Reading an antibody interface with a DUF493 protein

The starting design is an antibody Fv whose VH and VL domains lie across the sheet, helices and loops of its target, a DUF493 domain-containing protein from Flavobacteriia.

Target: MAKKQYNFDKLMELLSKEPWPQVYYFKFIVPADNKLIARVQSLFNSQEANISMRRSSKGKYITISAKEMMLSAESVVERYKKASEIEGIISL

Starting design: VH: EVQLVQSGAEVKKPGASVKVSCEASGYTSIRYVLNWVRQATGQGPEWMGWMAPIGDYTGYAQKFQGRVTLTGDTSISTAYMELSSLRSEDTAVYYCARTDLGTGDDNFWYLDLWGRGTLVTVSS VL: DIVMTQSPSILSASVGDRVTITCRASQTIGDDLAWYQQKPAEAPKLLIYKASTLYSGVPSRFSGSGSGTEFTLTISSLQPDDFGIYYCQQSDILIWNFGQGTKVEIK

Here is the predicted structure of the unmutated complex.
């Protein structure tokens, strides 16, 4: 039962200290629901991102990992903002 | 040096709260999930909860839901675990420990770096 | 909840012995298992993850095997530094359960 809070200003501050562009590794956890999985997948262009998925041992959750070249801290934050609209998502 | 530095031992009375700190140093905290695990004398470790580095997402073990709160201060890379309504059964060593989120498809949870622990003693 | 059960609870052995500790999960967990070593007054240390992968810096005398519900940790030649308590842990998306521990004592 994850508690969700937003602080994109802090995220932006932290990411701005890193060099850009870089290969960024996104990880999201959602309930194992096909609609939610599809919404997370739609955050990415399959031609530009490597996406992998793994179900939990009990099958209740799925981890979606995506590797993508990101040009800026701003682009990463925008991706997390879009992800935050998905019900039940945990962004890692 | 990569390490997790925890606050010192605490002695509390039943009904009080305790807040233990854990400071990450020598690594970038944004790529790790921080966990809290306790261990009473003569017993195995007991997972309490986790806190993600992004968006302040948290998850709590059912046993501790409602009594434990995990927070963080990202400006100094310090996380806190607060346990309320303390009982004598809460006497234990409390550890923070991190999970490496990894790269690629290594999507599993293990604790590769642990703090030294904080003894919390609850007695009247 | 998945229950992780270790055997034996206590293992007495001599330096140089080959020792084996087992961990059994109440449901299949694939290879999502980690092993930890805990010495007195210290935090646990990771030894093995994903059932059989040796963590960096861990001596090669340690090895892990198994999948599904039954797992083993093997120490090929027990050293004085290896006494302590060993724990298995289901290492899934959410960390659920540790085993109760196996104490390894030097005879």
């Amino acid at each position: 039962m994850a508690k969700k809070q937003y602080n994109f200003d802090k995220l932006m501050e932290l990411l701005s200290k890193e060099p850009w562009p870089q290969v960024y590794y996104f990880k999201f956890i959602v309930p194992a629901d096909n609609k939610l999985i599809a919404r997370v997948q739609s955050l990415f262009n399959s031609q530009e991102a490597n996406i992998s998925m793994r179900r939990s041992s009990k099958g209740k959750y799925i981890t979606i990992s995506a590797k993508e070249m990101m040009l800026s801290a701003e682009s990463v934050v925008e991706r997390y903002k879009k992800a935050s609209e998905i019900e039940g998502i945990i962004s890692l | 040096e990569v390490q997790l530095v925890q606050s010192g031992a605490e002695v509390k009375k039943p009904g009080a709260s305790v807040k233990v700190s854990c400071e990450a140093s020598g690594y970038t905290s944004i790529r790790y999930v921080l966990n809290w695990v306790r261990q009473a004398t003569g017993q195995g470790p007991e997972w309490m909860g986790w806190m993600a580095p992004i968006g302040d997402y948290t998850g709590y073990a059912q046993k501790f839901q409602g009594r434990v709160t995990l927070t963080g201060d990202t400006s100094i890379s310090t996380a806190y675990m607060e346990l309320s309504s303390l009982r004598s059964e809460d006497t234990a060593v409390y550890y923070c420990a991190r999970t490496d989120l990894g790269t690629g498809d290594d999507n599993f949870w293990y604790l590769d770096l642990w703090g030294r622990g904080t003894l919390v003693t609850v007695s009247s | 909840d998945i229950v992780m059960t270790q055997s034996p609870s206590i293992l007495s052995a001599s330096v140089g012995d080959r020792v084996t500790i087992t961990c059994r999960a109440s449901q299949t967990i694939g290879d999502d298992l980690a092993w930890y070593q805990q010495k007195p007054a210290e935090a646990p240390k990771l030894l093995i993850y994903k059932a059989s992968t040796l963590y960096s810096g861990v001596p090669s005398r340690f090895s892990g095997s198994g999948s599904g519900t039954e797992f083993t940790l093997t120490i090929s030649s027990l050293q004085p530094d290896d006494f302590g308590i060993y724990y298995c842990q289901q290492s899934d998306i959410l960390i659920w359960n540790f085993g109760q521990g196996t104490k390894v004592e030097i005879k």

Numbering is sequential along each chain. Binder residues carry VH or VL, and residues without a prefix belong to the target. All structures and changes in binding are computed predictions, and none has been confirmed by measurement.

In CDR-H2, VH Ile54 rests against Leu11, Tyr80 and the terminal Leu92, while VH Tyr57 lies along Lys4, Ile90 and Ser91. CDR-H3 crosses the sheet, meeting Tyr25, Lys27, Ile29 and Arg54. VL Asp32 forms a salt bridge with Arg54, and CDR-L3 holds the loop at Ser56 and Ser57. Each mutant is made from, and compared with, the best design so far, called the parent.

Would swapping the parent for the VH Gly55Lys mutant improve predicted binding? No, it is a lateral change. Glycine only grazes Gln5 and Tyr6, whereas lysine lies against Tyr6 and Leu92 and hydrogen-bonds to the Leu92 backbone. However, VH Ile54 loses Tyr80 and Leu92, so gains and losses may cancel.

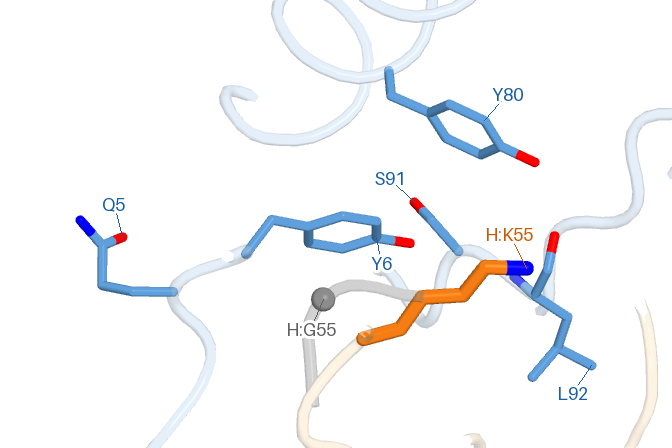
VH Gly55Lys near Tyr6, Tyr80 and Leu92, with the old side chain gray, the new one orange and target residues blue. Throughout, dashed lines are the polar contacts of just the one model drawn; the description keeps to bonds found in a majority of the models.

Is the VH Phe108Met mutant predicted to bind more tightly? No, binding is essentially unchanged. This CDR-H3 ring only brushes Arg54, and methionine finds no lasting partner, so there seems little to lose in this pose.

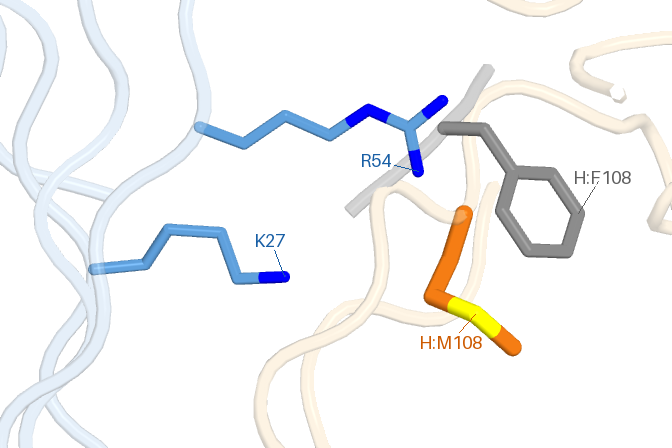
VH Phe108Met with target Lys27 and Arg54.

If we make VH Trp50Met, Thr58Asp and Asn107Ser with VL Asp92His, do we lose predicted affinity? Yes, it falls steeply. In the parent, VH Trp50 meets Ala2 and Ile90, VH Asn107 meets Arg54 and Thr63, and VL Asp92 hydrogen-bonds to Ser57. The mutant cannot be placed reliably. Disturbing several anchors together is a plausible cause, but no single substitution can be blamed.

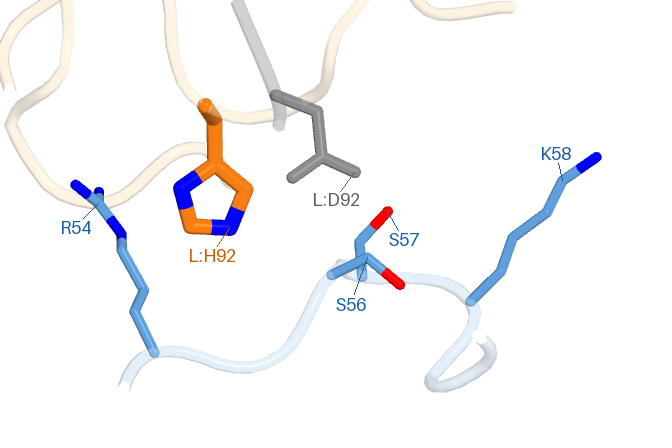
VL Asp92His beside target Ser56, Ser57 and Lys58.

Would VL Asp92Glu give us a better predicted binder? No, it is a sideways step. Glutamate keeps the contact with Ser56 and the hydrogen bonds to the side chain and backbone of Ser57. This loop apparently accepts a carboxylate of either length.

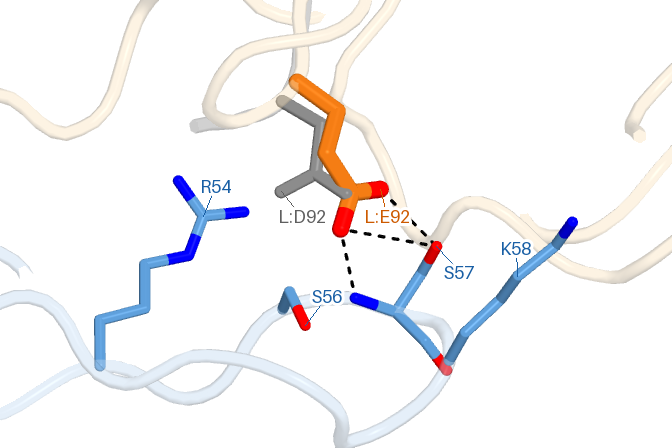
VL Asp92Glu beside target Ser56 and Ser57.

Does the mutant combining VH Ile54Glu, Tyr57Asp and Thr103Ser with VL Asp32Glu bind more tightly in the model? No, binding is far weaker. VH Asp57 gains a salt bridge with Lys4 and a hydrogen bond to Tyr6, and VL Glu32 still pairs with Arg54. But VH Glu54 keeps only Leu11, giving up Tyr80 and Leu92. Putting charge on this oily patch and removing a neighboring ring may cost more than the new polar bonds return.

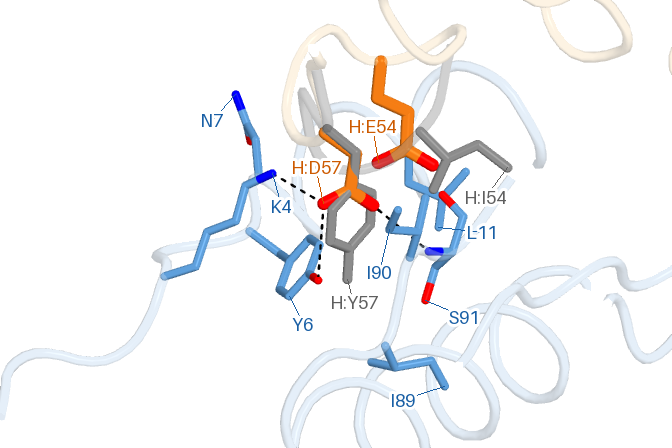
VH Tyr57Asp and Ile54Glu among target Lys4, Tyr6, Leu11 and Ile90.

Does VH Asp105Glu cost us predicted affinity? No, affinity is kept. The longer side chain settles against Ser52, which aspartate hardly reaches, but this extra touch from CDR-H3 brings no evident benefit.

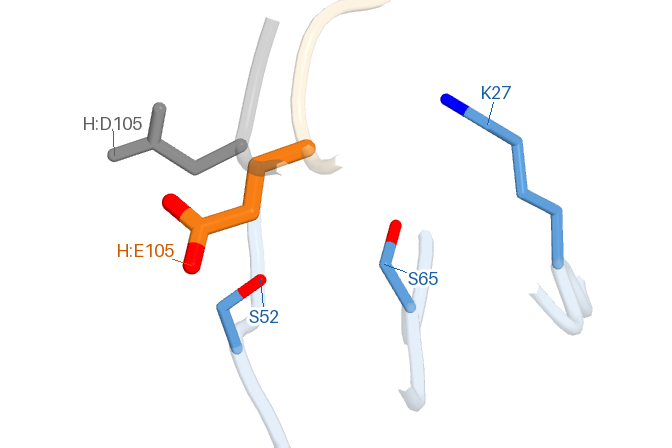
VH Asp105Glu near target Lys27, Ser52 and Ser65.

Would VH Ile54Leu, Gly55Ala and Leu101Pro with VL Ile93Val improve on the parent's predicted binding? No, they come out about level, although the pose shifts. VH Leu54 trades Leu92 for Phe8, and VH Ala55 reaches Ile90 and Ser91. VH Pro101 and VL Val93 keep their predecessors' partners. All the replacements are nonpolar, which may explain why they are tolerated.

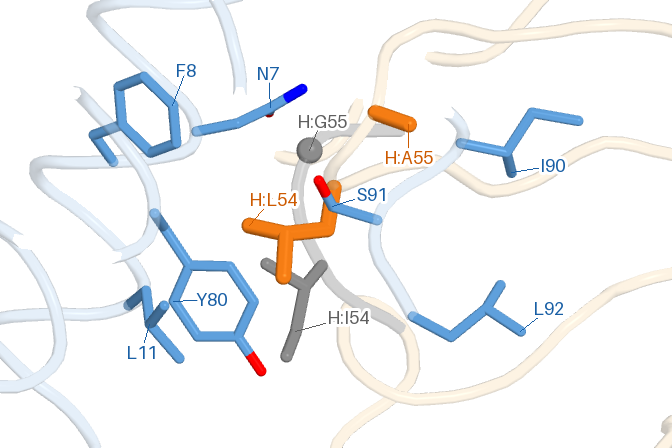
VH Ile54Leu and Gly55Ala among target Phe8, Leu11, Tyr80 and Ile90.

Is tighter binding expected from VH Gly59Ala and Thr103Tyr with VL Ile93Thr and Leu94Tyr? No, binding is weaker. VH Tyr103 extends beyond Tyr25 to Ser65, Ala66 and Lys67 and hydrogen-bonds to Asn50, while VL Tyr94 stays on Tyr61. VL Thr93 lets go of Ile29 and Ser56, and VH Asn107 loses Thr63. The cause is unresolved, but a wider reach is evidently no guarantee of a better fit.

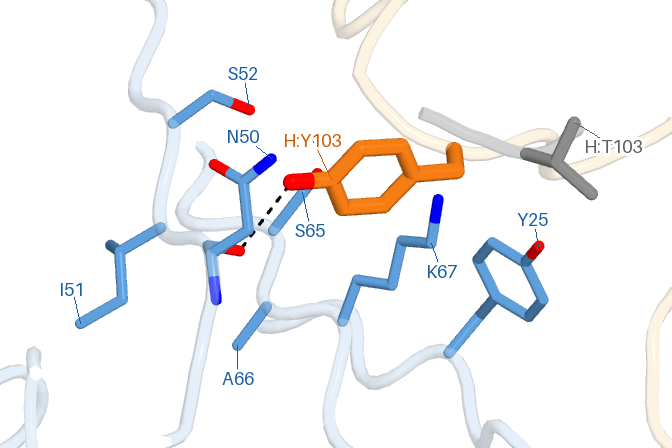
VH Thr103Tyr with target Tyr25, Asn50, Ser65 and Lys67.

If we make VL Ile93Ser, does predicted affinity drop? No, it holds. Serine gives up the contact with Ile29 and only skims Ser56 and Tyr61. A hydrophobic side chain therefore looks dispensable here, and its removal alone is unlikely to explain the previous mutant.

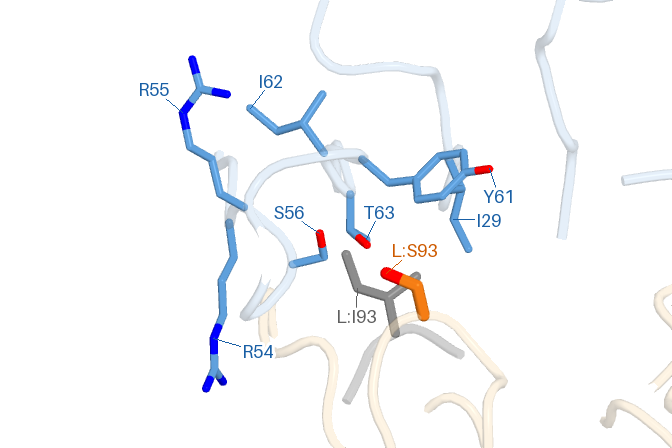
VL Ile93Ser near target Ile29, Ser56 and Tyr61.

Would trading the parent for VH Thr28Val, Asp56Lys and Tyr57Phe with VL Asp32Ser improve predicted binding? No, the move is lateral. VH Phe57 keeps a ring against Ile90 and Ser91 and adds Tyr6 and Ile89, while the other VH replacements stay peripheral. VL Ser32 holds Arg54 by a hydrogen bond in place of the salt bridge. In this combination, neither the tyrosine hydroxyl nor that charge pair appears essential.

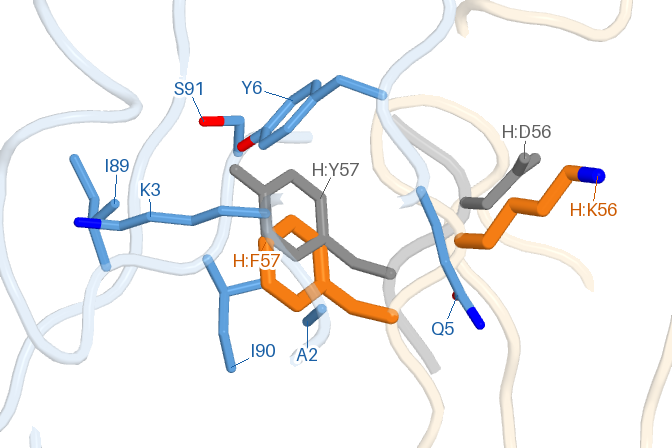
VH Tyr57Phe and Asp56Lys near target Gln5, Tyr6, Ile89 and Ile90.

Does the mutant with VH Gly104Ala, Phe108Glu and Trp109Met and VL Asp32Tyr bind more tightly, by prediction? No, binding weakens. VH Ala104 gains Tyr25 and a backbone hydrogen bond to Ser65, and VL Tyr32 hydrogen-bonds to Arg54. Yet VH Glu108 finds no partner, and VH Met109 abandons the tryptophan's contacts with Ile29 and Leu92. Losing that broad nonpolar surface is a reasonable suspect, though it is not tested alone.

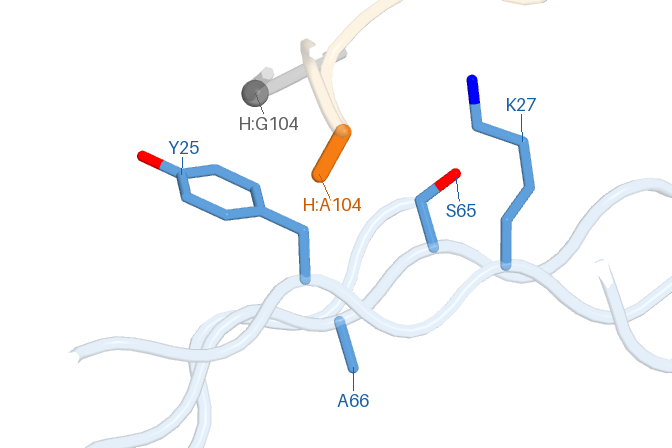
VH Gly104Ala with target Tyr25, Lys27 and Ser65.

If we make VH Gly104Pro, do we lose predicted affinity? No, we gain it, and this mutant becomes the parent. Glycine only hovers over the sheet, whereas proline sits against Tyr25. VH Thr103 leaves Tyr25 and takes over from VH Leu101 in forming a backbone hydrogen bond to Lys27. Alanine also reached Tyr25, amid other changes, but proline further restricts the backbone and may hold CDR-H3 in a useful shape.

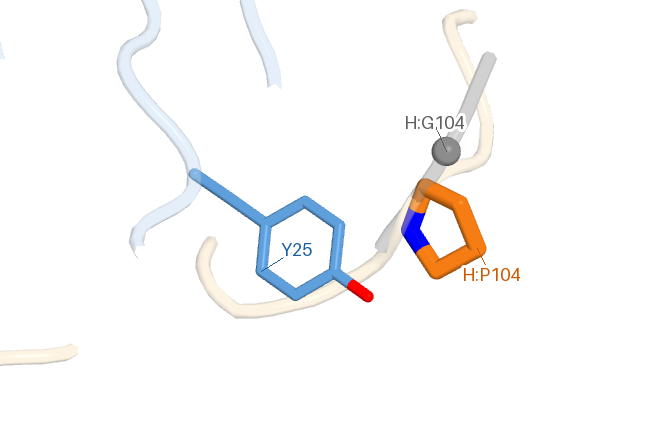
VH Gly104Pro beside target Tyr25.

Would moving to VH Asp106Gly improve predicted binding? No, it is a severe setback. Aspartate lies against Arg54, and glycine loses that contact. The damage spreads along CDR-H3: VH Thr103 and Asp105 lose their backbone hydrogen bonds to Lys27, and VH Phe108 leaves Thr63. The acidic side chain probably helps to position the whole loop, which glycine would also make more flexible.

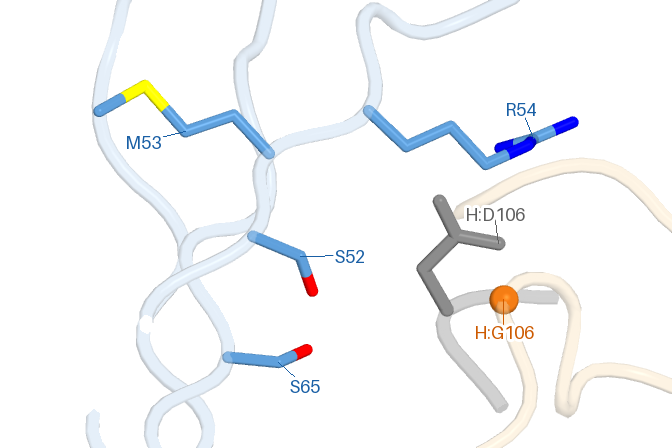
VH Asp106Gly near target Ser52, Met53 and Arg54.

Is the mutant carrying VH Gly55Phe, Asp56Gly and Gly102Asp with VL Ile93Asn predicted to bind more tightly? Yes, it is, and all four substitutions pass into the new parent. Where glycine scarcely met Tyr6, VH Phe55 nestles among Tyr6, Phe8, Leu11, Tyr80 and Ser91. VL Asn93 exchanges much of its packing for a hydrogen bond to Thr63, while VH Gly56 and Asp102 make little contact. Filling the aromatic, nonpolar pocket is an attractive explanation, although the credit belongs to the set.

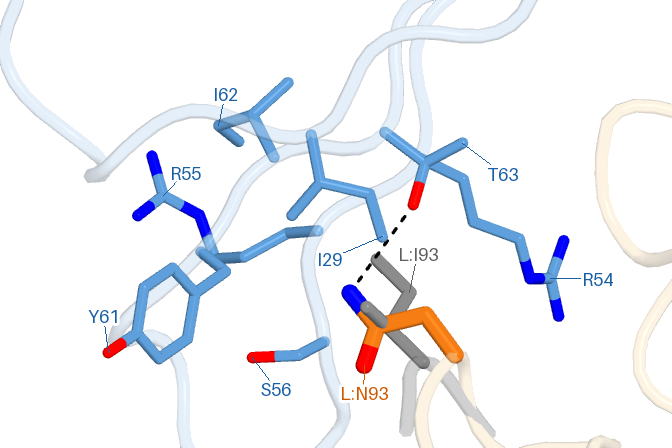
VL Ile93Asn near target Ile29, Ser56, Tyr61 and Thr63.

Do VH Ile30Gly, Phe55Leu and Leu101Glu with VL Asp32Gly cost us predicted affinity? Yes, a great deal. VH Gly30 loses Leu14, VH Leu55 retains only Phe8 from the pocket, and VH Glu101 leaves Lys27 and Leu92. VL Gly32 cannot form the salt bridge with Arg54. The interface thins in several places at once, so the shares of the loss are unknown.

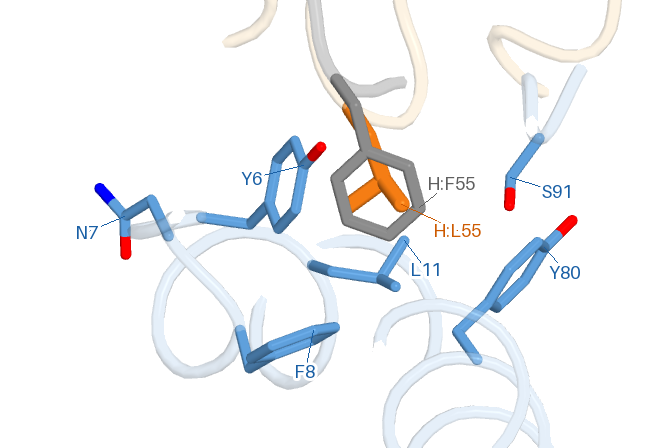
VH Phe55Leu among target Tyr6, Phe8, Leu11 and Tyr80.

Would replacing the parent with VH Tyr57His improve predicted binding? No, the two are about even. Histidine keeps the hydrogen bond to Tyr6 and rests against Tyr6 and Ile90, but loses Ser91 and the bond to the Ile89 backbone. Together with the earlier phenylalanine, this suggests that a ring matters more here than its exact polar groups.

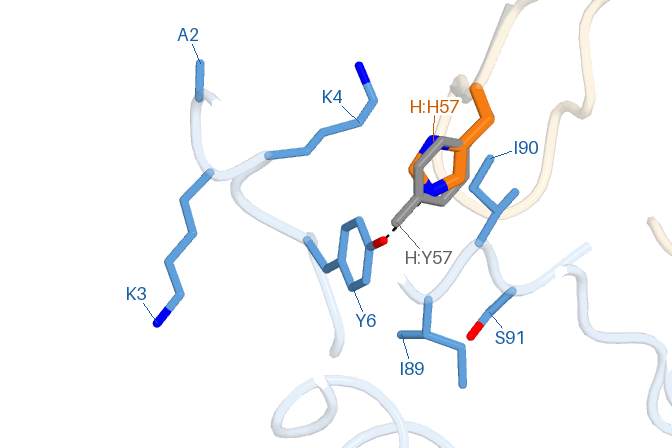
VH Tyr57His with target Tyr6, Ile89, Ile90 and Ser91.

Does the VH Asp106Glu mutant bind more tightly in the model? No, binding is much the same. Glutamate gives up the parent's salt bridge with Arg54, but lies along Met53 and Arg54 and hydrogen-bonds to Ser52. Set beside the glycine result, this implies that the loop needs a side chain engaging this strand more than it needs that particular salt bridge.

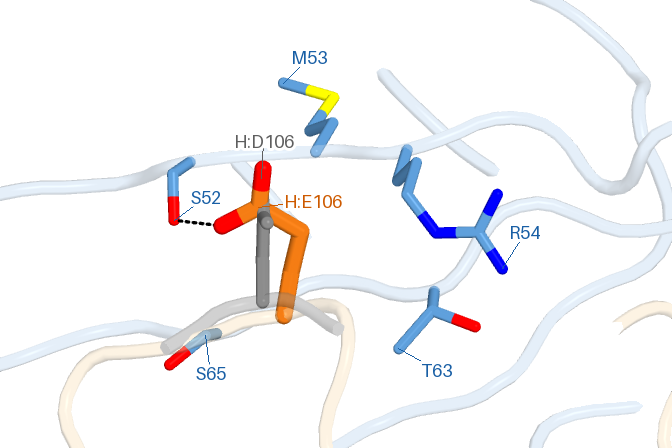
VH Asp106Glu along target Ser52, Met53 and Arg54.

If we make VH Ser29Phe, do we lose predicted affinity? No, we gain it, and the substitution is kept. This CDR-H1 serine only brushes Glu18, and phenylalanine has no stable target contact, so direct contacts do not explain the result. Elsewhere, VH Ala52 gains Leu92 and VH Asp102 gains Tyr25, hinting at an indirect effect on how the loops sit.

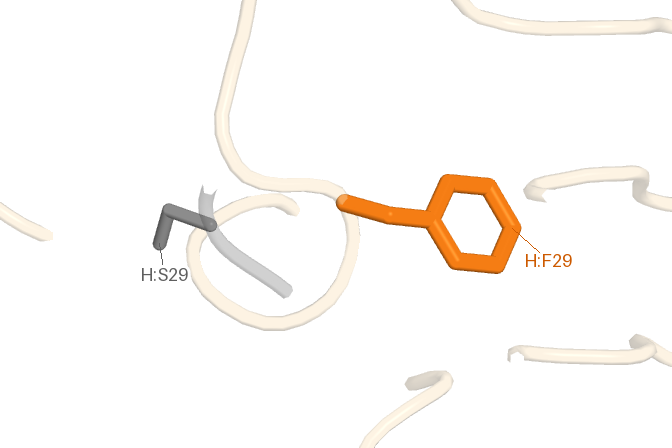
VH Ser29Phe, with the old binder laid onto the new pose and no target residue close enough to draw.

That mutant is the best overall. It carries VH Ser29Phe, Gly55Phe, Asp56Gly, Gly102Asp and Gly104Pro with VL Ile93Asn. Its predicted binding is far better than that of the start, and its interface is modelled with confidence.

Final design: VH: EVQLVQSGAEVKKPGASVKVSCEASGYTFIRYVLNWVRQATGQGPEWMGWMAPIFGYTGYAQKFQGRVTLTGDTSISTAYMELSSLRSEDTAVYYCARTDLDTPDDNFWYLDLWGRGTLVTVSS VL: DIVMTQSPSILSASVGDRVTITCRASQTIGDDLAWYQQKPAEAPKLLIYKASTLYSGVPSRFSGSGSGTEFTLTISSLQPDDFGIYYCQQSDNLIWNFGQGTKVEIK

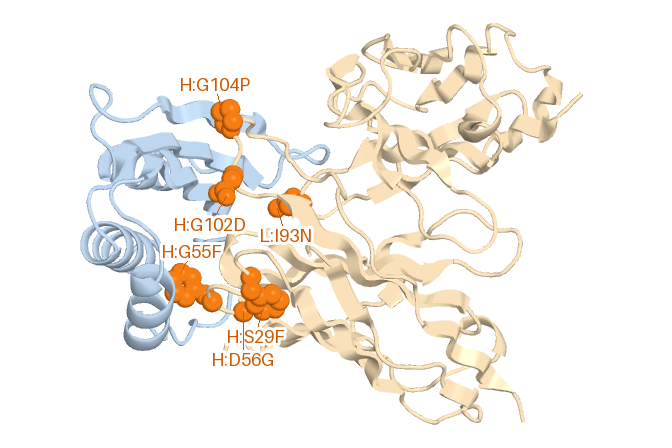
The whole final complex, with the target pale blue, the binder pale orange and side chains that differ from the start as orange spheres.

For this target, the predictions favor nonpolar and aromatic side chains over the patch formed by Tyr6, Phe8, Leu11, Tyr80 and Leu92. That means isoleucine or leucine at VH 54, phenylalanine at VH 55, and a ring at VH 57 beside Ile90. VH Trp50, Leu101, Phe108 and Trp109 help enclose Leu92, while VH Ile30 covers Leu14 and Leu15. Phenylalanine at VH 29 appears to help indirectly.

On the sheet, they favor proline at VH 104 against Tyr25, backbone hydrogen bonds from CDR-H3 to Lys27, and aspartate or glutamate at VH 106 along the Arg54 strand. VL 32 suits a polar partner for Arg54, VL 92 suits a carboxylate beside Ser57, and VL 93 is permissive.

The clearest thing to avoid is glycine at VH 106. With less certainty, since these changes come in groups, the predictions also disfavor acids at VH 54, 57 and 101, smaller replacements for VH Phe55 or the tryptophans, and removing several anchors at once.